Scientist: The target is a thioesterase domain-containing protein from Pseudomonadota: MGYQVEEIGYGTARMRMPVDEQHLRPGGTVAGPALRGLADATMYAVVLGMVGPVELAVTTNLTCNFLRRPSMVDIVAEGRILKLGKRLAVGEVSLYSEGDPEPAAHVTATYSIPPESTE

The starting minibinder is: GAEEILREVERIVRSGVNAPRRLERALRRALAAGESPRVILRMIKLVFKYANSRKAMFEVLRLVIKALFMLMEQHQ

Colleague: All structures here are computed, so every effect on binding is a prediction.

Scientist: Binder Phe48 rests against target Gly49, Met50, Val51 and Gly52. Is F48R enhancing, neutral or detrimental?

Colleague: Enhancing, by prediction, and it becomes the running best. Arg48 still touches Val51 and Gly52 and hydrogen-bonds to the backbone of Gly49 and Met50. A target helix ends here, probably exposing carbonyls that suit arginine's donors.

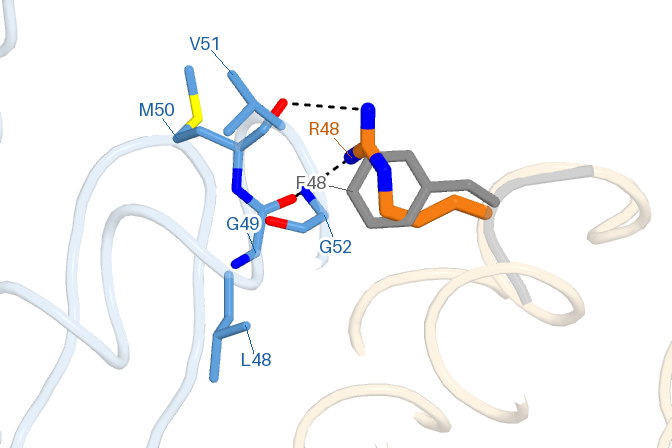
F48R, with the old side chain gray, the new one orange and target Leu48 through Gly52 blue. Each close-up shows one of several predicted models, with close polar atoms joined by dashes; the text follows the consensus of the predictions, so the two can differ.

Scientist: Binder Lys45 lies against target Pro53. How does K45G compare with the running best?

Colleague: It is predicted to bind worse. Gly45 hardly reaches Pro53. Losing lysine's hydrocarbon stem likely uncovers the ring, and glycine may loosen the helix.

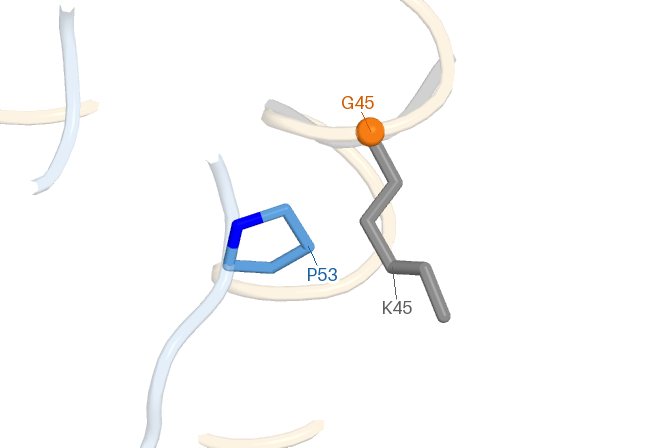
K45G beside target Pro53.

Scientist: Binder Val60 has no lasting target contact. What happens to affinity with V60L?

Colleague: Predicted affinity falls. Leu60 also stays off the target, but contacts shift elsewhere, with binder Ile44 trading target Pro53 for Gly52. The effect may be indirect.

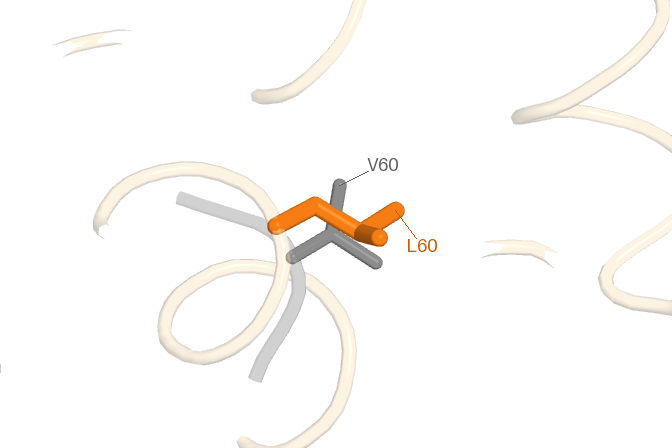
V60L, with no target residue near enough to draw.

Scientist: Binder Lys66 touches target Val5. How would you classify K66Q?

Colleague: About neutral in the predictions, so it isn't kept. Gln66 hydrogen-bonds to the backbone of target Tyr3 and Val5 and contacts Gln4 and Val5. Losses elsewhere, including binder Arg62 against target Ile8, may offset that.

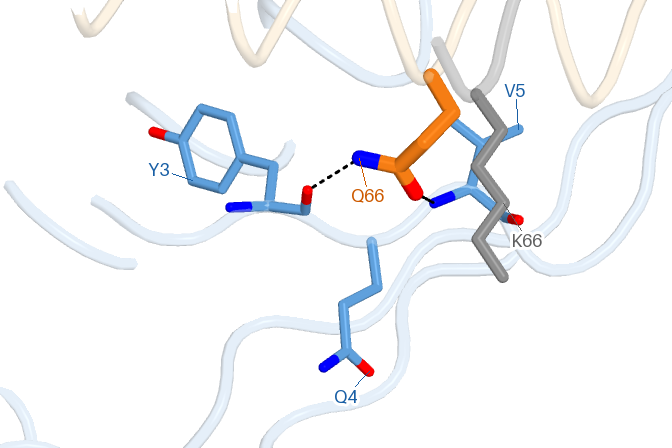
K66Q beside target Tyr3, Gln4 and Val5.

Scientist: Binder Arg54 meets target Tyr10, Arg62 spans Glu6 through Ile8, and Lys66 meets Val5. How does R54K/R62I/K66R compare?

Colleague: It is expected to bind far worse, with no reliable placement on the target. Removing positive charge beside the glutamates could matter, but no substitution is isolated.

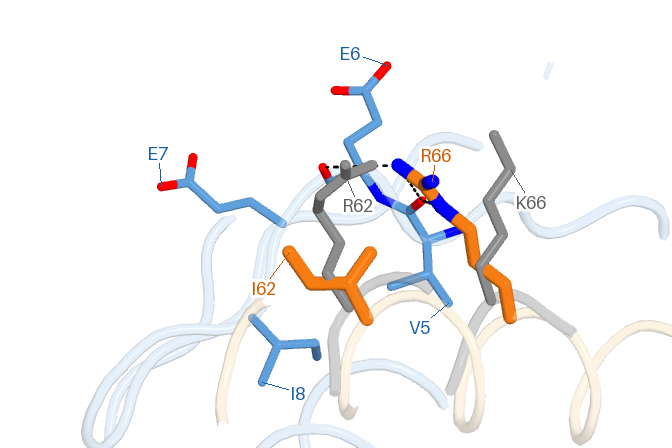
R62I/K66R beside target Val5 through Ile8.

Scientist: Binder Arg48 bonds to the target's helix end, Lys66 touches Val5, and Phe69 sits among target Val5, Met15, Ala41 and Ala45. What does R48H/K66M/F69H do to affinity?

Colleague: Predicted affinity falls steeply, and the docking is uncertain. Histidine may be too short at 48 or too polar for the greasy patch around 69.

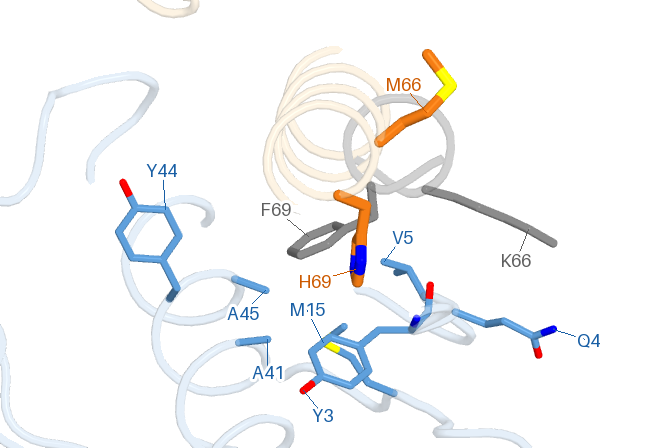
K66M/F69H with target residues including Val5, Met15, Ala41 and Tyr44.

Scientist: Binder Glu73 grazes target Gly2. How does E73V classify?

Colleague: As strongly detrimental, by prediction. Val73 only brushes target Met1 and Gly2. Valine cannot make the hydrogen bonds to their backbone that glutamate makes in the starting model, but such faint contact in the running best leaves the large drop poorly explained.

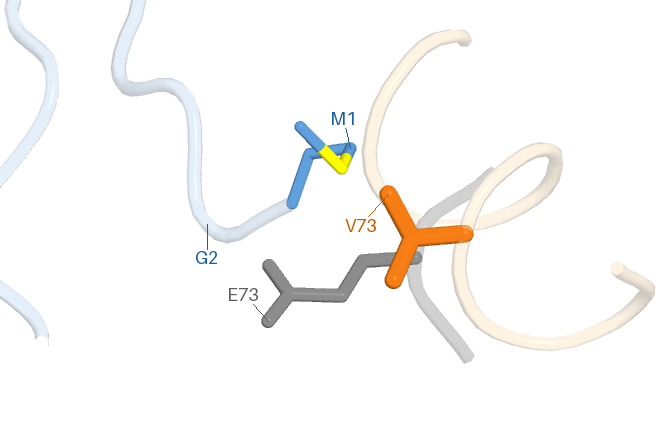
E73V beside target Met1 and Gly2.

Scientist: Binder Leu61 contacts target Gly49, while Glu73 and Gln76 skim target Gly2 and Met1. How does L61H/E73K/Q76I fare against the running best?

Colleague: Modelled binding is far worse, with no dependable arrangement. A polar ring at 61 or reversed charge at 73 could contribute, though their effects can't be separated.

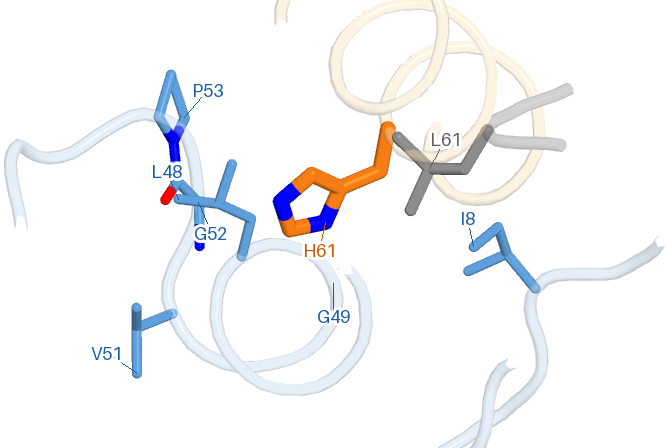
L61H with target residues including Ile8, Leu48 and Gly49.

Scientist: Binder Leu41 leans on target Pro53. How does affinity respond to L41I?

Colleague: Predicted affinity drops sharply. Ile41 still meets Pro53, but binder Ile44 loses target Leu48. Branching nearer the backbone may disturb the neighbouring packing, even with an equally sized side chain.

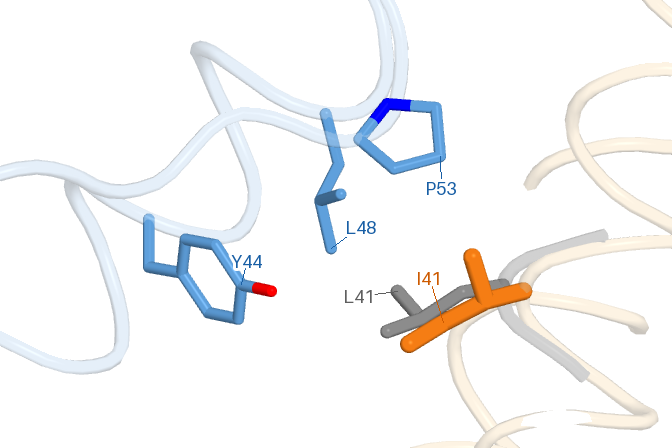
L41I with target Tyr44, Leu48 and Pro53.

Scientist: Binder Arg54 lies against target Tyr10. Is R54L enhancing, neutral or detrimental?

Colleague: The computed effect is detrimental. Leu54 keeps no consistent target contact. Arginine's reach and flat, charged tip probably suit the aromatic ring better.

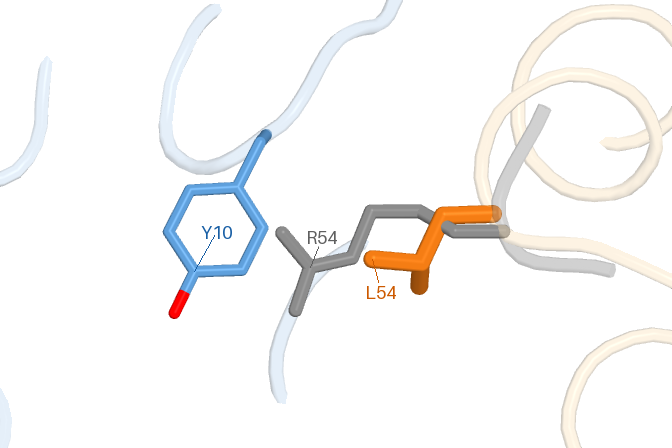
R54L beside target Tyr10.

Scientist: Binder Lys45 and Lys66 touch target Pro53 and Val5, and Arg48 bonds to the target backbone. How does K45R/R48L/K66Y compare?

Colleague: It is predicted to bind far worse and finds no convincing fit. Leucine cannot supply arginine's hydrogen bonds, although the other substitutions may also cost something.

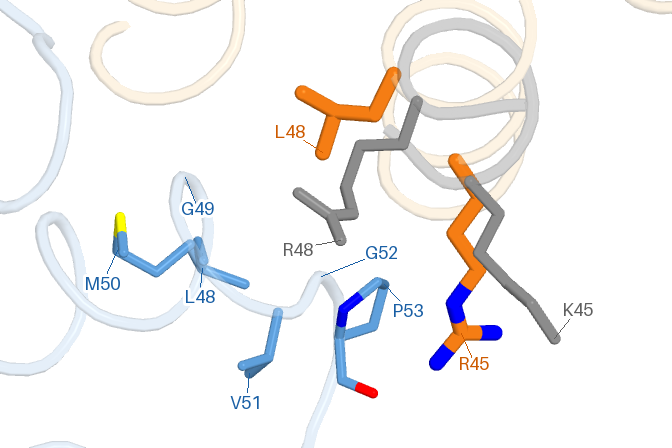
K45R/R48L laid onto the earlier design's pose, beside target Leu48 through Pro53.

Scientist: Binder Arg48, Arg54 and Arg62 meet the target's helix end, Tyr10 and the Glu6 strand, respectively. What is the affinity change with R48M/R54W/R62W?

Colleague: A large predicted fall, with the binding position unresolved. Replacing these arginines with hydrophobic residues removes charge and hydrogen-bond donors together, which may explain it.

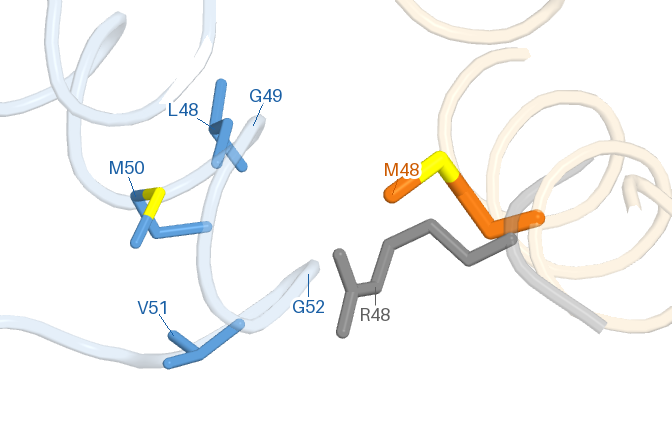
R48M overlaid on the earlier design's pose, beside target Leu48 through Gly52.

Scientist: Binder Met57 just reaches target Gly49. How would you classify M57K?

Colleague: Detrimental in the predictions. Lys57 has no persistent target contact. So little contact is lost that the cause is unclear, though charge may be unwelcome here.

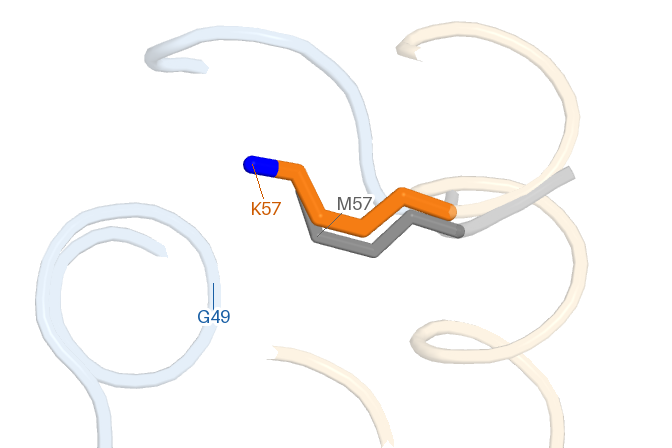
M57K beside target Gly49.

Scientist: Binder Arg48 hydrogen-bonds to target Gly49 and Met50. How does R48I compare with the running best?

Colleague: Its expected binding is far worse, with no trustworthy pose. Lost hydrogen bonds are probably only part of it, since phenylalanine docks without them. Isoleucine's short, branched shape may also fit poorly.

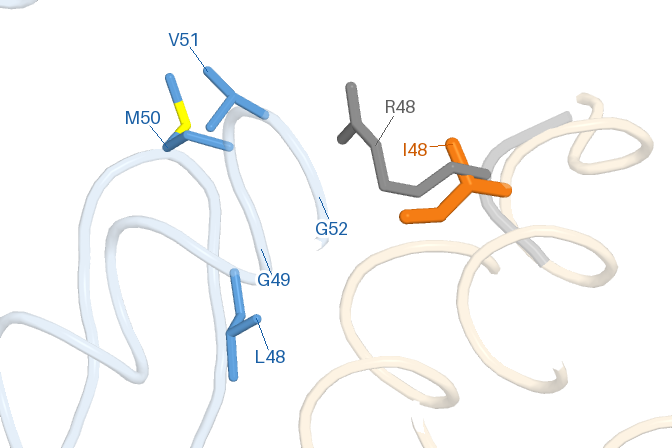
R48I placed on the earlier design's pose, beside target Leu48 through Gly52.

Scientist: Binder Arg54 meets target Tyr10, Arg62 follows the Glu6 strand, and Leu68 grazes target Tyr44 and Leu48. What does R54Y/R62F/L68T do to affinity?

Colleague: Predicted affinity falls a long way, and no clear complex emerges. Rigid rings may replace the flexible arginines poorly, or threonine may weaken the helix.

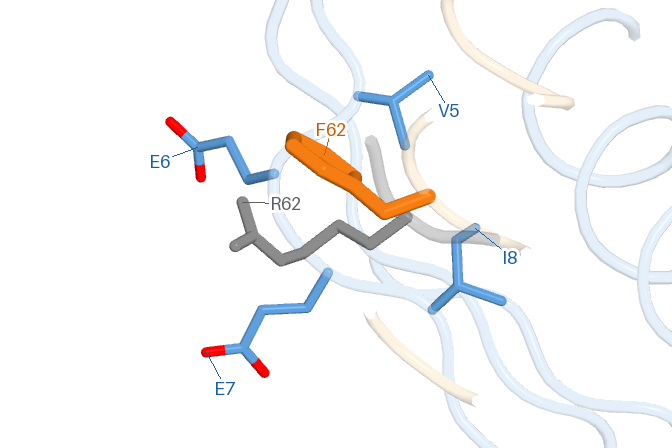
R62F beside target Val5 through Ile8.

Scientist: Binder Phe58 covers target Ile8 through Tyr10 and Gly49, Arg62 lines the Glu6 strand, and Ile65 bridges target Ile8 and Leu48. How does F58L/R62P/I65K classify?

Colleague: Strongly detrimental, as computed, with no settled orientation. Proline can disrupt a helix, and lysine brings charge between hydrophobic residues. Either could contribute.

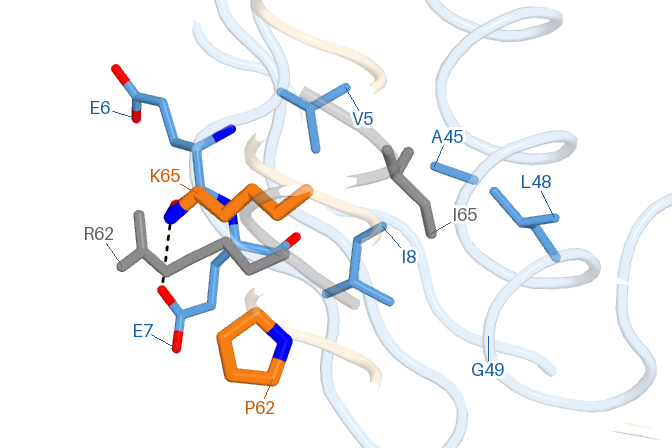
R62P/I65K with target residues including Glu6, Ile8 and Leu48.

Scientist: Binder Phe58 and Arg62 together cover target Glu6 through Tyr10, and Leu68 skims target Tyr44 and Leu48. How does F58D/R62H/L68T compare?

Colleague: It is modelled to bind far worse, and its placement is doubtful. Aspartate puts a small charged group where a broad ring lay, a plausible cost that this variant doesn't isolate.

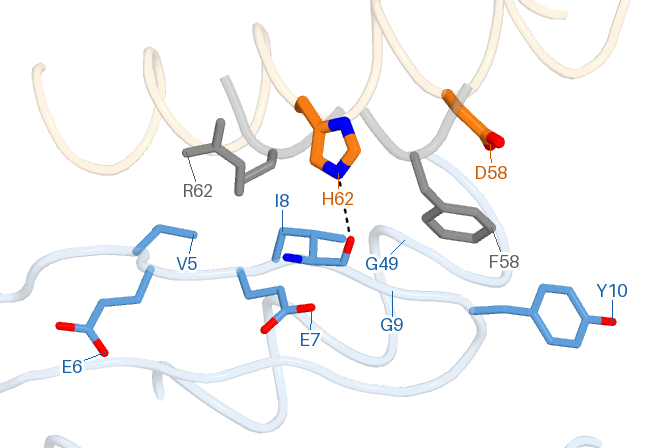
F58D/R62H beside target Val5 through Tyr10 and Gly49.

Scientist: Binder Arg54 contacts target Tyr10. How does affinity change with R54H?

Colleague: Predicted affinity falls. His54 only brushes the tyrosine. Like leucine, it probably lacks the reach and steady positive charge to engage that ring.

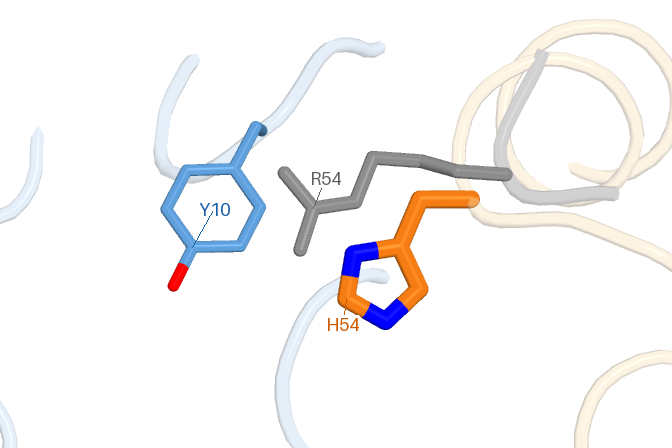
R54H beside target Tyr10.

Scientist: Binder Lys66 touches target Val5, while Val60 and Leu71 have no regular target contact. Is V60L/K66Q/L71S enhancing, neutral or detrimental?

Colleague: Enhancing, by prediction, and it becomes the running best. Gln66 hydrogen-bonds to the backbone of target Tyr3 and Val5, and binder Arg62 to that of Val5. Leu60 and Ser71 stay off the target. Those bonds also appear with K66Q alone, which is neutral, while V60L alone is worse and L71S is never tried singly. The gain belongs to the combination, and the contacts don't explain it.

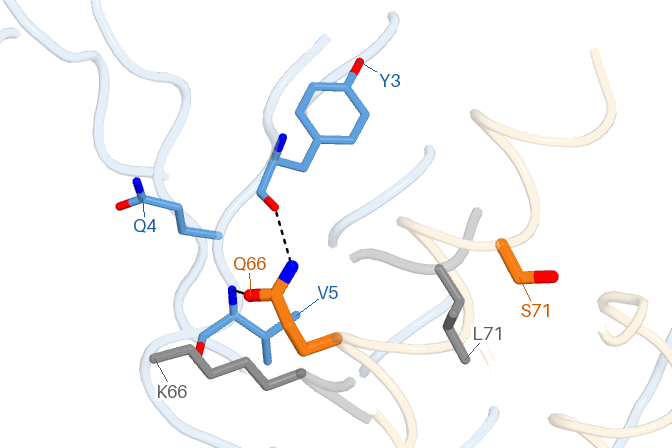
K66Q/L71S with target Tyr3, Gln4 and Val5.

Scientist: Which variant is best overall?

Colleague: The one carrying F48R/V60L/K66Q/L71S, predicted to bind far better than the start: GAEEILREVERIVRSGVNAPRRLERALRRALAAGESPRVILRMIKLVRKYANSRKAMFELLRLVIQALFMSMEQHQ

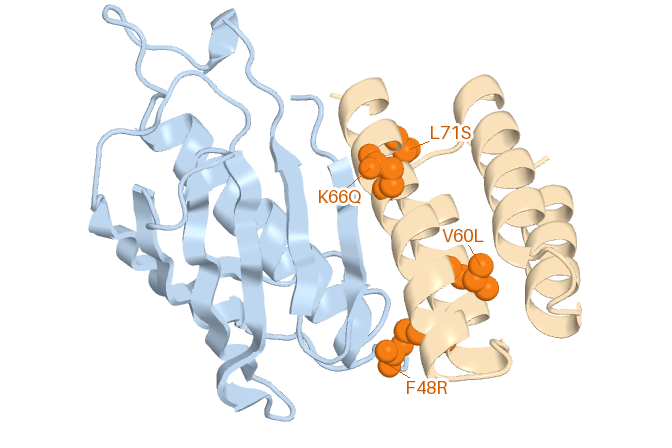
The final complex, with the target pale blue, the binder pale orange and side chains that differ from the start as orange spheres.

Scientist: What does this target want from a binder?

Colleague: The predictions favor polar side chains that reach its exposed backbone, most clearly Arg48 at the helix ending near target Gly49. Glu73 serves target Gly2, and Arg62 and Gln66 line the Val5 strand, although glutamine brings no gain alone. They also favor Arg54 against target Tyr10, and Leu41 and the long stem of Lys45 over target Pro53.

In the best model, binder Ile44, Phe58, Ile65 and Phe69 cover the hydrophobic surface around target Val5, Ile8, Met15 and Leu48, and binder Arg38 forms a salt bridge with target Glu55, though none is tested singly. The predictions argue against shortening the side chains at 45, 54 or 73, isoleucine at 41 or 48, lysine at 57, and replacing several interface residues at once.